User: The target is the LpdD-like chaperone-like domain-containing protein from Eubacteriales.

Target sequence: MKNFYIEEGEGKHKVFLWAVATGDGILVNILGGEKPHLGAVVVSLPRPGLADPSVTSCTTSVLPLPGHKDDEAARPVAELLAKVTGQPVSVAVGMHIHEAKKEDIDKLLHNTRVAADRLLKLLDIE

Starting nanobody, numbered sequentially along the chain: EVQLVESGGGVVQPGGSLRLSCVASRITDFPTPIAWYRQTPGNQRDWLATIPTSRRIRYADSVKGRFTVSRDNAKNTVYLQMNSLRPEDTALYYCRDPLLDYWGQGTLVTVSS

Predicted complex (target, then binder):
């Protein structure tokens, strides 16, 4: 069982990622913004693609909390990790910026994706 | 620029063995899944196996038990070990990155008596 910690971005756009690689699944927490919280939980399960079995597709379940859009950040991460590693993945996410503009949301999503890519690099090394 | 380069093809007798290599240069800082295919003239490419970055390898039924896939992430290389080769295994063999949708040029395997 291996633990990972990644920070990406600065100020109110900073994202924190914690992951546990169990050998049979990856558990991920992503927090950030001005008021970290629990906004959504996403689980992605890898499966062979229906049209092309060489491609790994996902069955994804989303549990959003009311009034939050964190599932929009979590789902792409969960699916990427599941497709690349071939393992089940859970992502719990909570990022909030008061009166966020589109630019703030875009920065949070970008930083989240960069953190996920860095996690994939670290998983490969270890 | 992203490239996948297969090597190790050649001529082998029925019942023989051959090991193919797929070397990837990559766009990302992390390894990606690799799949193996083969193609005979006039036919579509047949999927053989997919190896993700974990050990959860998937095989087509037609090659399960005879072919195995492995990877060496330090060398950005995926291998296809082919055992108990048959004349029906004669084909052009390709590797593919199915996440990024890149293909190699292929390497020819000929199994002849």
């Amino acid at each position: 069982m291996k633990n990972f910690y990644i920070e990406e971005g600065e100020g109110k756009h900073k994202v924190f990622l914690w992951a546990v690689a169990t050998g049979d699944g990856i558990l991920v927490n992503i927090l950030g913004g001005e008021k970290p919280h629990l906004g959504a939980v996403v689980v992605s399960l890898p499966r062979p693609g229906l049209a092309d079995p060489s491609v790994t597709s996902c069955t994804t379940s989303v549990l959003p909390l009311p009034g939050h859009k964190d599932d929009e950040a979590a789902r792409p991460v969960a699916e990427l990790l599941a497709k690349v590693t071939g393992q089940p993945v859970s992502v719990a996410v909570g990022m909030h910026i008061h009166e966020a503009k589109k630019e703030d949301i875009d920065k949070l999503l970008h930083n989240t994706r960069v953190a996920a890519d860095r996690l994939l690099k670290l998983l490969d090394i270890e | 620029e992203v490239q996948l380069v297969e090597s190790g093809g050649g001529v082998v007798q029925p019942g023989g063995s051959l090991r193919l290599s797929c070397v990837a240069s990559r766009i990302t800082d992390f390894p990606t899944p690799i799949a193996w295919y083969r193609q005979t003239p006039g036919n579509q490419r047949d999927w053989l196996a997919t190896i993700p970055t974990s050990r959860r390898i998937r095989y087509a039924d037609s090659v399960k038990g005879r072919f195995t896939v492995s990877r060496d992430n330090a060398k950005n290389t995926v291998y296809l070990q082919m055992n108990s080769l048959r004349p029906e295994d004669t084909a052009l063999y390709y590797c593919r990155d199915p996440l990024l949708d890149y293909w190699g040029q292929g390497t020819l395997v000929t199994v002849s008596s």

Model: All structures and outcomes here are computed by a structural model, so they are plausible but have not been measured.

User: What happens to the starting nanobody with P33V, R58V, P98Q and L99I?

Model: This variant is predicted to be very harmful, and has no reliable pose. In the original, binder Arg58 in CDR2 lies against target Pro48 and hydrogen-bonds to Thr56 and the Pro53 backbone. Valine's side chain cannot make those bonds. The binder's two prolines also provided packing, so the blame cannot be assigned. The starting design remains the template, the best so far on which edits are made.

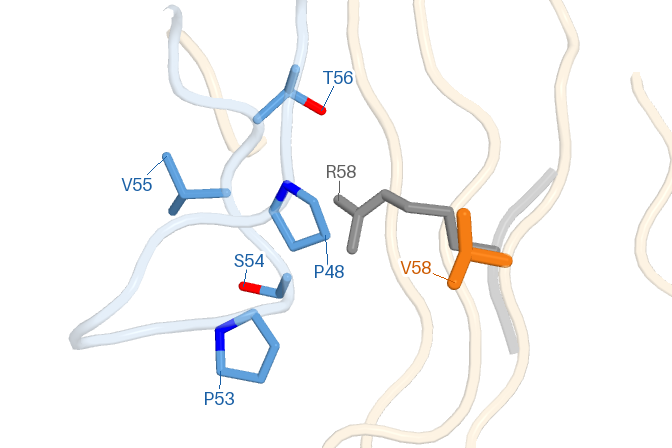
R58V laid onto the earlier pose near target Pro48, Pro53 and Thr56, with the old side chain gray, the new one orange and target residues blue. The close-ups each come from a single predicted structure, whose polar contacts are dashed; some don't hold up in repeat predictions, and the text doesn't count them.

User: What about D29E, P52Y and T53I?

Model: These edits are predicted to be helpful, and become the template. In CDR2, binder Tyr52 keeps proline's packing on target Thr85 and Gly86, reaches Val84 and hydrogen-bonds to Thr56. Binder Ile53 loses threonine's side-chain hydrogen bond but retains the backbone bond to target Val84 and adds packing on Thr85. Fuller coverage of this helix end may outweigh placing binder Glu29 near the like-charged target Asp117.

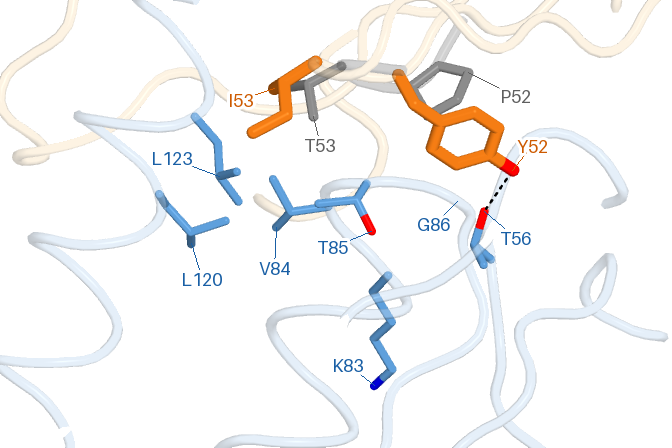
P52Y and T53I with target Thr56, Val84, Thr85 and Gly86.

User: And E29D, T50Y, R55K and R56E?

Model: The set is predicted to be strongly harmful, leaving placement uncertain and the template unchanged. Binder Arg56 formed a salt bridge with target Asp24, which glutamate would tend to repel. Binder Thr50 only grazed target Ser54, but a bulky tyrosine might crowd that spot.

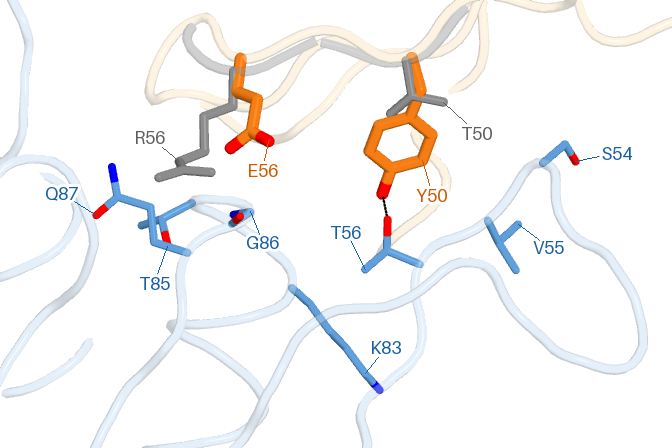
R56E and T50Y with target Ser54, Thr56 and Gln87.

User: How do P33Y, R56Y, R58I and P98N fare?

Model: They are predicted to be very harmful and are dropped. No dependable pose emerges. The binder gives up both arginines, which contacted target Asp24 and Pro48, and both prolines, which rested on target Val84 and the Ser54–Val55 stretch. Disturbing so much together may leave too little to orient it.

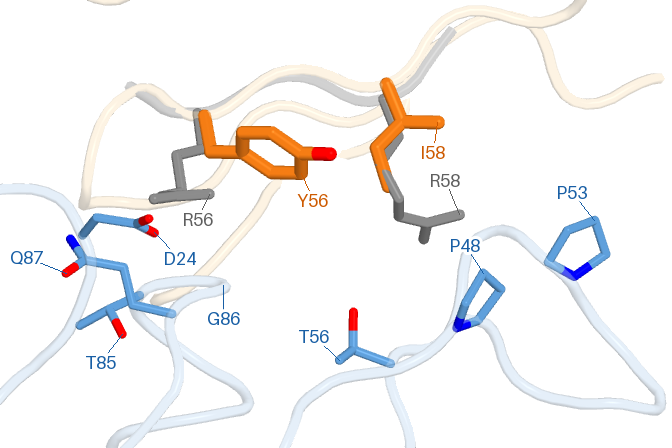
R56Y and R58I laid onto the earlier pose near target Asp24, Pro48 and Gln87.

User: What follows from E29S, Y52L and R56F?

Model: The template stays, since this variant is predicted to be severely harmful and lacks a convincing pose. Binder Ser29 would relieve the charge conflict with target Asp117. However, binder Leu52 has no hydroxyl for target Thr56, and binder Phe56 offers no polar group in place of arginine's.

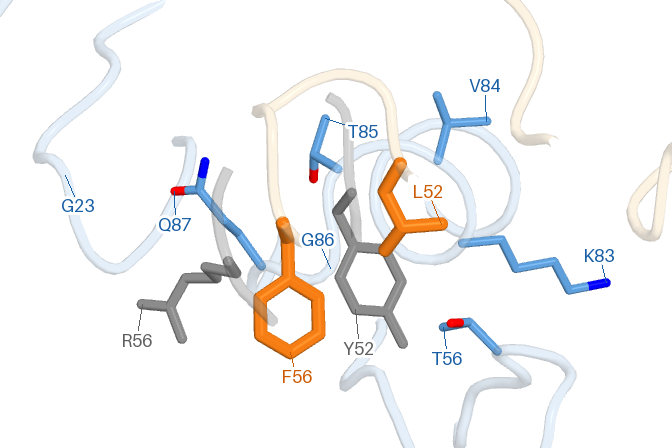
Y52L and R56F with target Gly23, Thr56, Thr85 and Gln87.

User: What do S54R, R56N, R58W and P98A do?

Model: Together they are predicted to be helpful, giving a new template with a shifted pose. Binder Arg54 reaches farther than serine, hydrogen-bonding to target Gln87 and the Thr22 backbone and touching Leu123. Binder Asn56 trades the salt bridge for hydrogen bonds to the target backbone at Thr85 and Gly86, so that bridge appears dispensable.

Binder Trp58 spreads across target Pro46, Arg47, Pro48 and Gly86, a proline-rich surface that should suit a broad ring. In CDR3, binder Ala98 loses proline's packing, while Leu99 gains contact with target Leu80 and Val84. No edit can be credited alone.

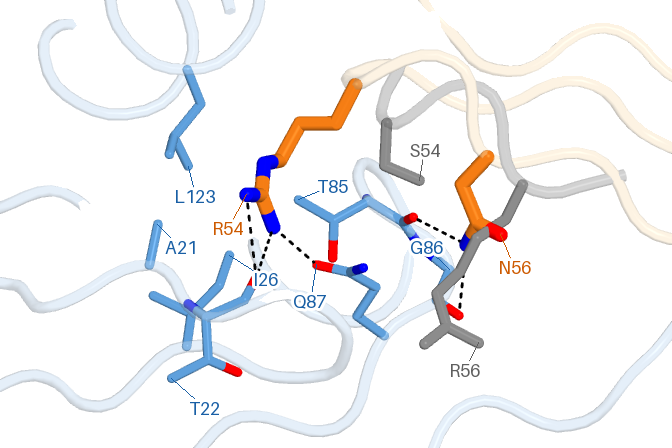
S54R and R56N with target Thr22, Thr85, Gly86, Gln87 and Leu123.

User: What if the edits are Y52K, A98F and L99H?

Model: That combination is predicted to be very harmful and is not kept. The model cannot settle on a pose. Binder Tyr52 covered target Lys83 through Gly86, where lysine would remove the ring and bring positive charge near Lys83. Binder His99 is also more polar than the leucine that lay on target Leu80 and Val84.

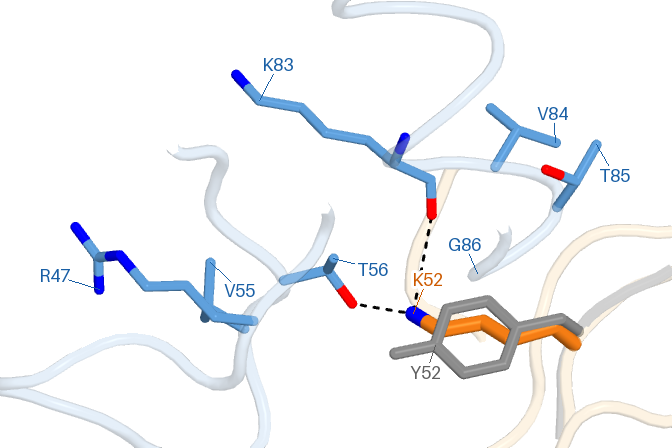
Y52K with target Lys83, Val84, Thr85 and Gly86.

User: How about P31F, R54K and R96E?

Model: These are predicted to be harmful, so the template holds. Binder Lys54 still touches target Leu123 and reaches Glu126, but loses arginine's hydrogen bonds to Thr22 and Gln87, perhaps because its tip is less able to bridge partners. In CDR1, binder Phe31 replaces packing on target Asp124 with a backbone hydrogen bond, and Glu96 in CDR3 makes no lasting contact. A new salt bridge from binder Arg71 to target Asp124 does not make up the difference.

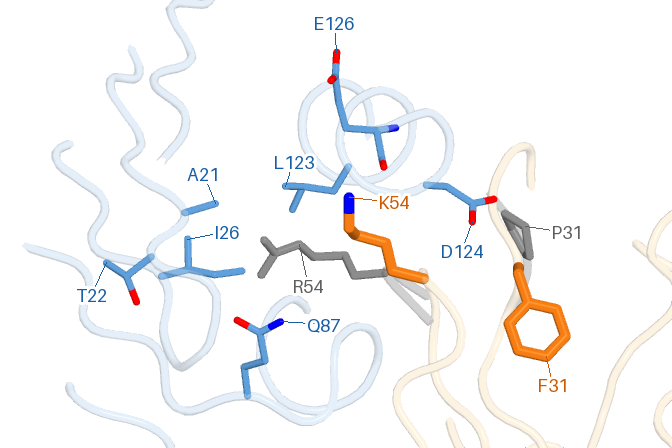
R54K and P31F with target Thr22, Gln87, Leu123, Asp124 and Glu126.

User: And P31K, R54N and N56Y?

Model: The edits are predicted to be highly harmful, yield no trustworthy pose and are discarded. Binder Asn54 is probably too short to span target Thr22, Gln87 and Leu123 as arginine did. Binder Tyr56 may fit poorly where asparagine bonded to the target backbone, and Lys31 removes a proline that sat against target Asp124.

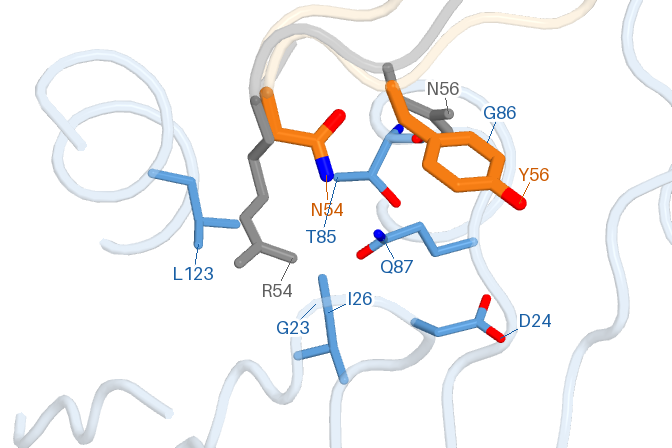
R54N and N56Y with target Thr85, Gly86, Gln87 and Leu123.

User: What comes of F30L, I34M, R96K and L100F?

Model: This variant is predicted to be helpful and takes over as the template. Binder Arg96 only brushed the target, whereas Lys96 forms a salt bridge with target Asp52 and a hydrogen bond to Ser54. Tyr37 in the binder's framework also regains a bond to target Asp52.

Binder Leu30 lets go of target Val84 but stays on Asp117 and Leu120, and neighboring binder Pro31 now meets target Leu120 and Lys121. These gains may outweigh some packing lost by binder Tyr52 and Leu99. Binder Met34 and Phe100 make no steady target contact, so their part is unclear.

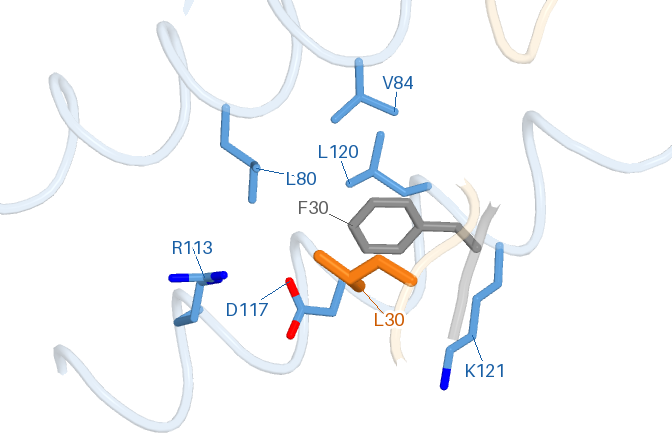
F30L with target Val84, Asp117, Leu120 and Lys121.

User: What about E29D, L30K, P33A and R54H?

Model: They are predicted to be very harmful, and the template is retained. The pose moves, with binder Lys30 leaving target Asp117 and Leu120, and binder Ala33 losing target Val84. Binder His54 rests on target Asp24 in place of arginine's bonds to Thr22 and Gln87. Binder Ile53 also loses target Leu120, suggesting that the nonpolar contacts along the helices depend on one another.

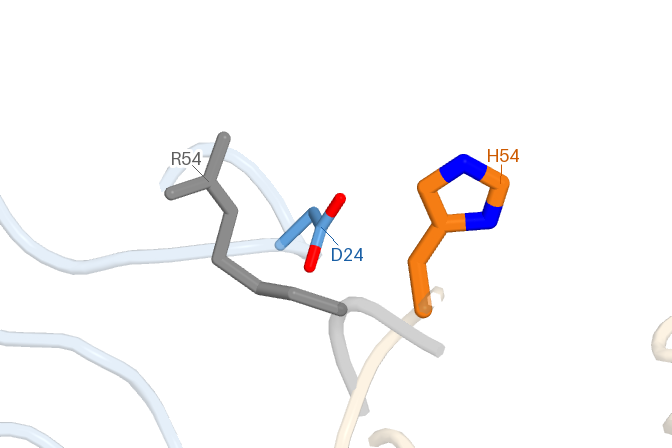
R54H near target Asp24, with the old binder laid onto the new pose.

User: How does the binder respond to I53N, R55H, W58F and K96D?

Model: This group is predicted to be severely harmful and is set aside, with no credible pose. Binder Asp96 would face target Asp52 with the same charge, and binder His55 is unlikely to keep arginine's salt bridge to target Glu126. Binder Asn53 puts a polar group against target Val84 and Leu120, while binder Phe58 offers a smaller ring to the target's prolines.

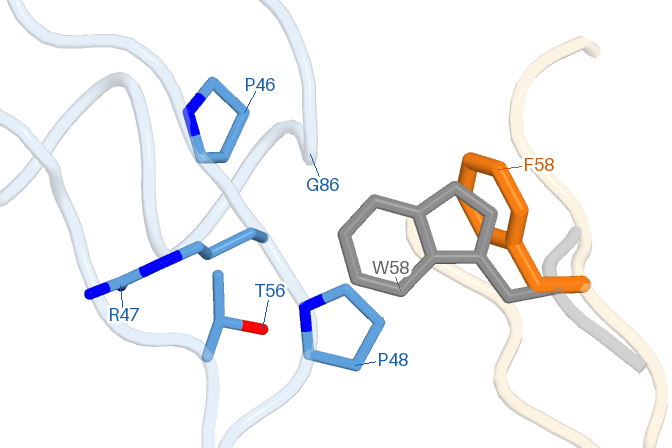
W58F laid onto the earlier pose near target Pro46, Arg47, Pro48 and Thr56.

User: What happens with P31K, I53M, R54T and N56Y?

Model: The template is kept, as these edits are predicted to be very harmful and the binder's position becomes uncertain. Binder Lys31 would sit near target Lys121, and binder Thr54 lacks arginine's reach. Binder Met53 remains nonpolar but may fit between target Val84 and Leu120 less snugly than isoleucine. P31K and N56Y again appear together, so their effects cannot be separated.

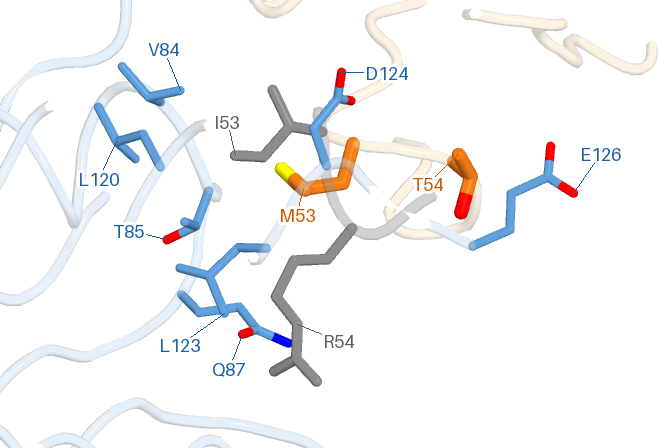
I53M and R54T laid onto the earlier pose near target Val84, Gln87 and Leu120.

User: And Y52L, I53T and W58R?

Model: These are predicted to be strongly harmful and are not carried forward. No pose is well supported. Binder Thr53 and Arg58 both served in the starting design, but here they replace broader packing on target Leu120 and the Pro46–Pro48 stretch, which the template may now rely on. Binder Leu52 also forfeits the hydrogen bond to target Thr56.

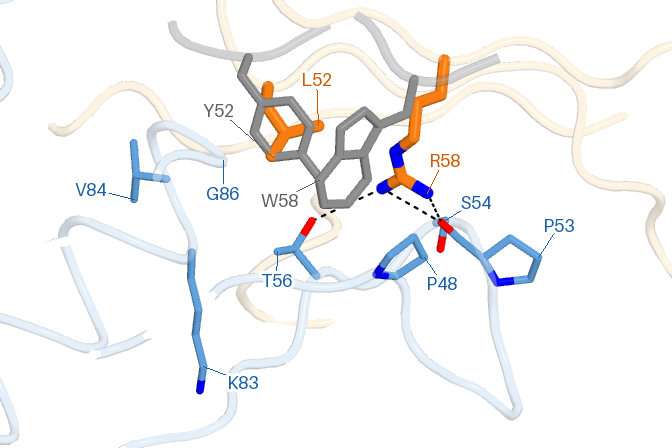
W58R and Y52L with target Pro48, Thr56, Val84 and Gly86.

User: What is the effect of L30F, T32F, I53V and N56T?

Model: The variant is predicted to be very harmful, so the template stands. Binder Val53 keeps the backbone bond to target Val84 but no longer packs against Thr85 or Leu120. Binder Phe30 touches the same residues as leucine, yet Pro31 loses target Leu120 and Lys121. Binder Thr56 bonds to target Gly86 instead of Thr85, and binder Phe32 finds no steady partner. Looser helix packing may contribute, though these modest changes do not fully explain so large a drop.

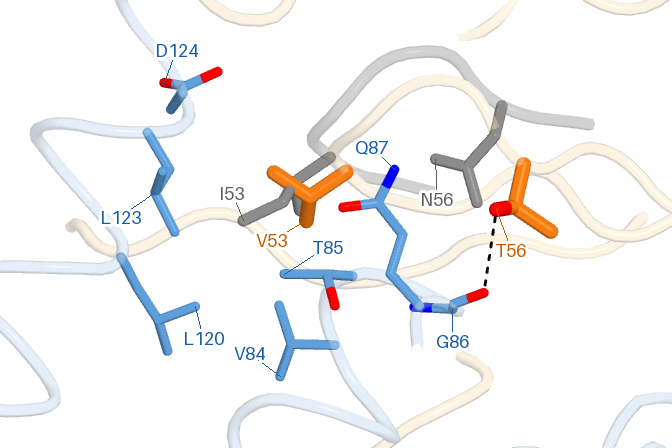
I53V and N56T with target Val84, Thr85, Gly86 and Leu120.

User: How do L30V, P31M, A35G and R55Y fare?

Model: They are predicted to be highly harmful, giving no reliable pose and leaving the template in place. Binder Val30 and Met31 alter the pair that lay along the target helix from Asp117 to Asp124, possibly reshaping CDR1. Binder Tyr55 cannot form the salt bridge to target Glu126.

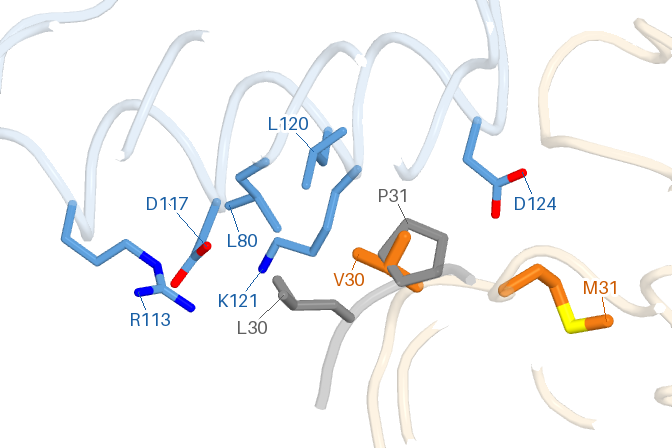
P31M and L30V with target Asp117, Leu120, Lys121 and Asp124.

User: Which design is best overall, and what does this target want?

Model: The best carries D29E, F30L, I34M, P52Y, T53I, S54R, R56N, R58W, R96K, P98A and L100F. It is predicted to be far better than the start, with moderate confidence in its interface.

Final sequence: EVQLVESGGGVVQPGGSLRLSCVASRITELPTPMAWYRQTPGNQRDWLATIYIRRNIWYADSVKGRFTVSRDNAKNTVYLQMNSLRPEDTALYYCKDALFDYWGQGTLVTVSS

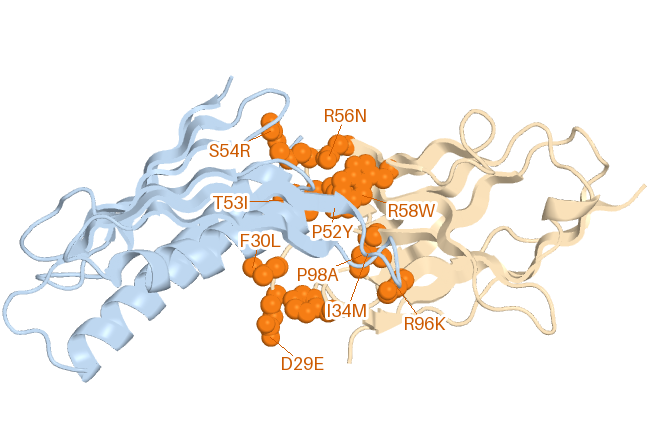
The whole final complex, with the target pale blue, the binder pale orange and side chains that differ from the start as orange spheres.

The predictions favor nonpolar packing on the target's helices: binder Leu30 and Pro31 against target Leu120, binder Pro33 and Leu99 against target Val84, and binder Ile53 touching both. They also favor aromatic rings in CDR2, with binder Tyr52 over target Thr85 and Gly86, bonding to Thr56, and binder Trp58 across target Pro46 to Pro48.

Around this core, they favor a long hydrogen-bond donor at binder position 54 for target Thr22 and Gln87, and a compact amide at binder position 56 for the target backbone. Positive charges at binder positions 55 and 96 suit target Glu126 and Asp52. Binder framework residues Tyr37 and Trp47 hold the target's Asp52–Ser54 loop, and binder Asn73 bonds to target Asp124.

The predictions disfavor shrinking binder positions 53, 54 or 58, removing the ring at 52, replacing the prolines at 31 and 33, or putting an acid at 96. Since every variant combines edits, these preferences are inferred from groups of changes.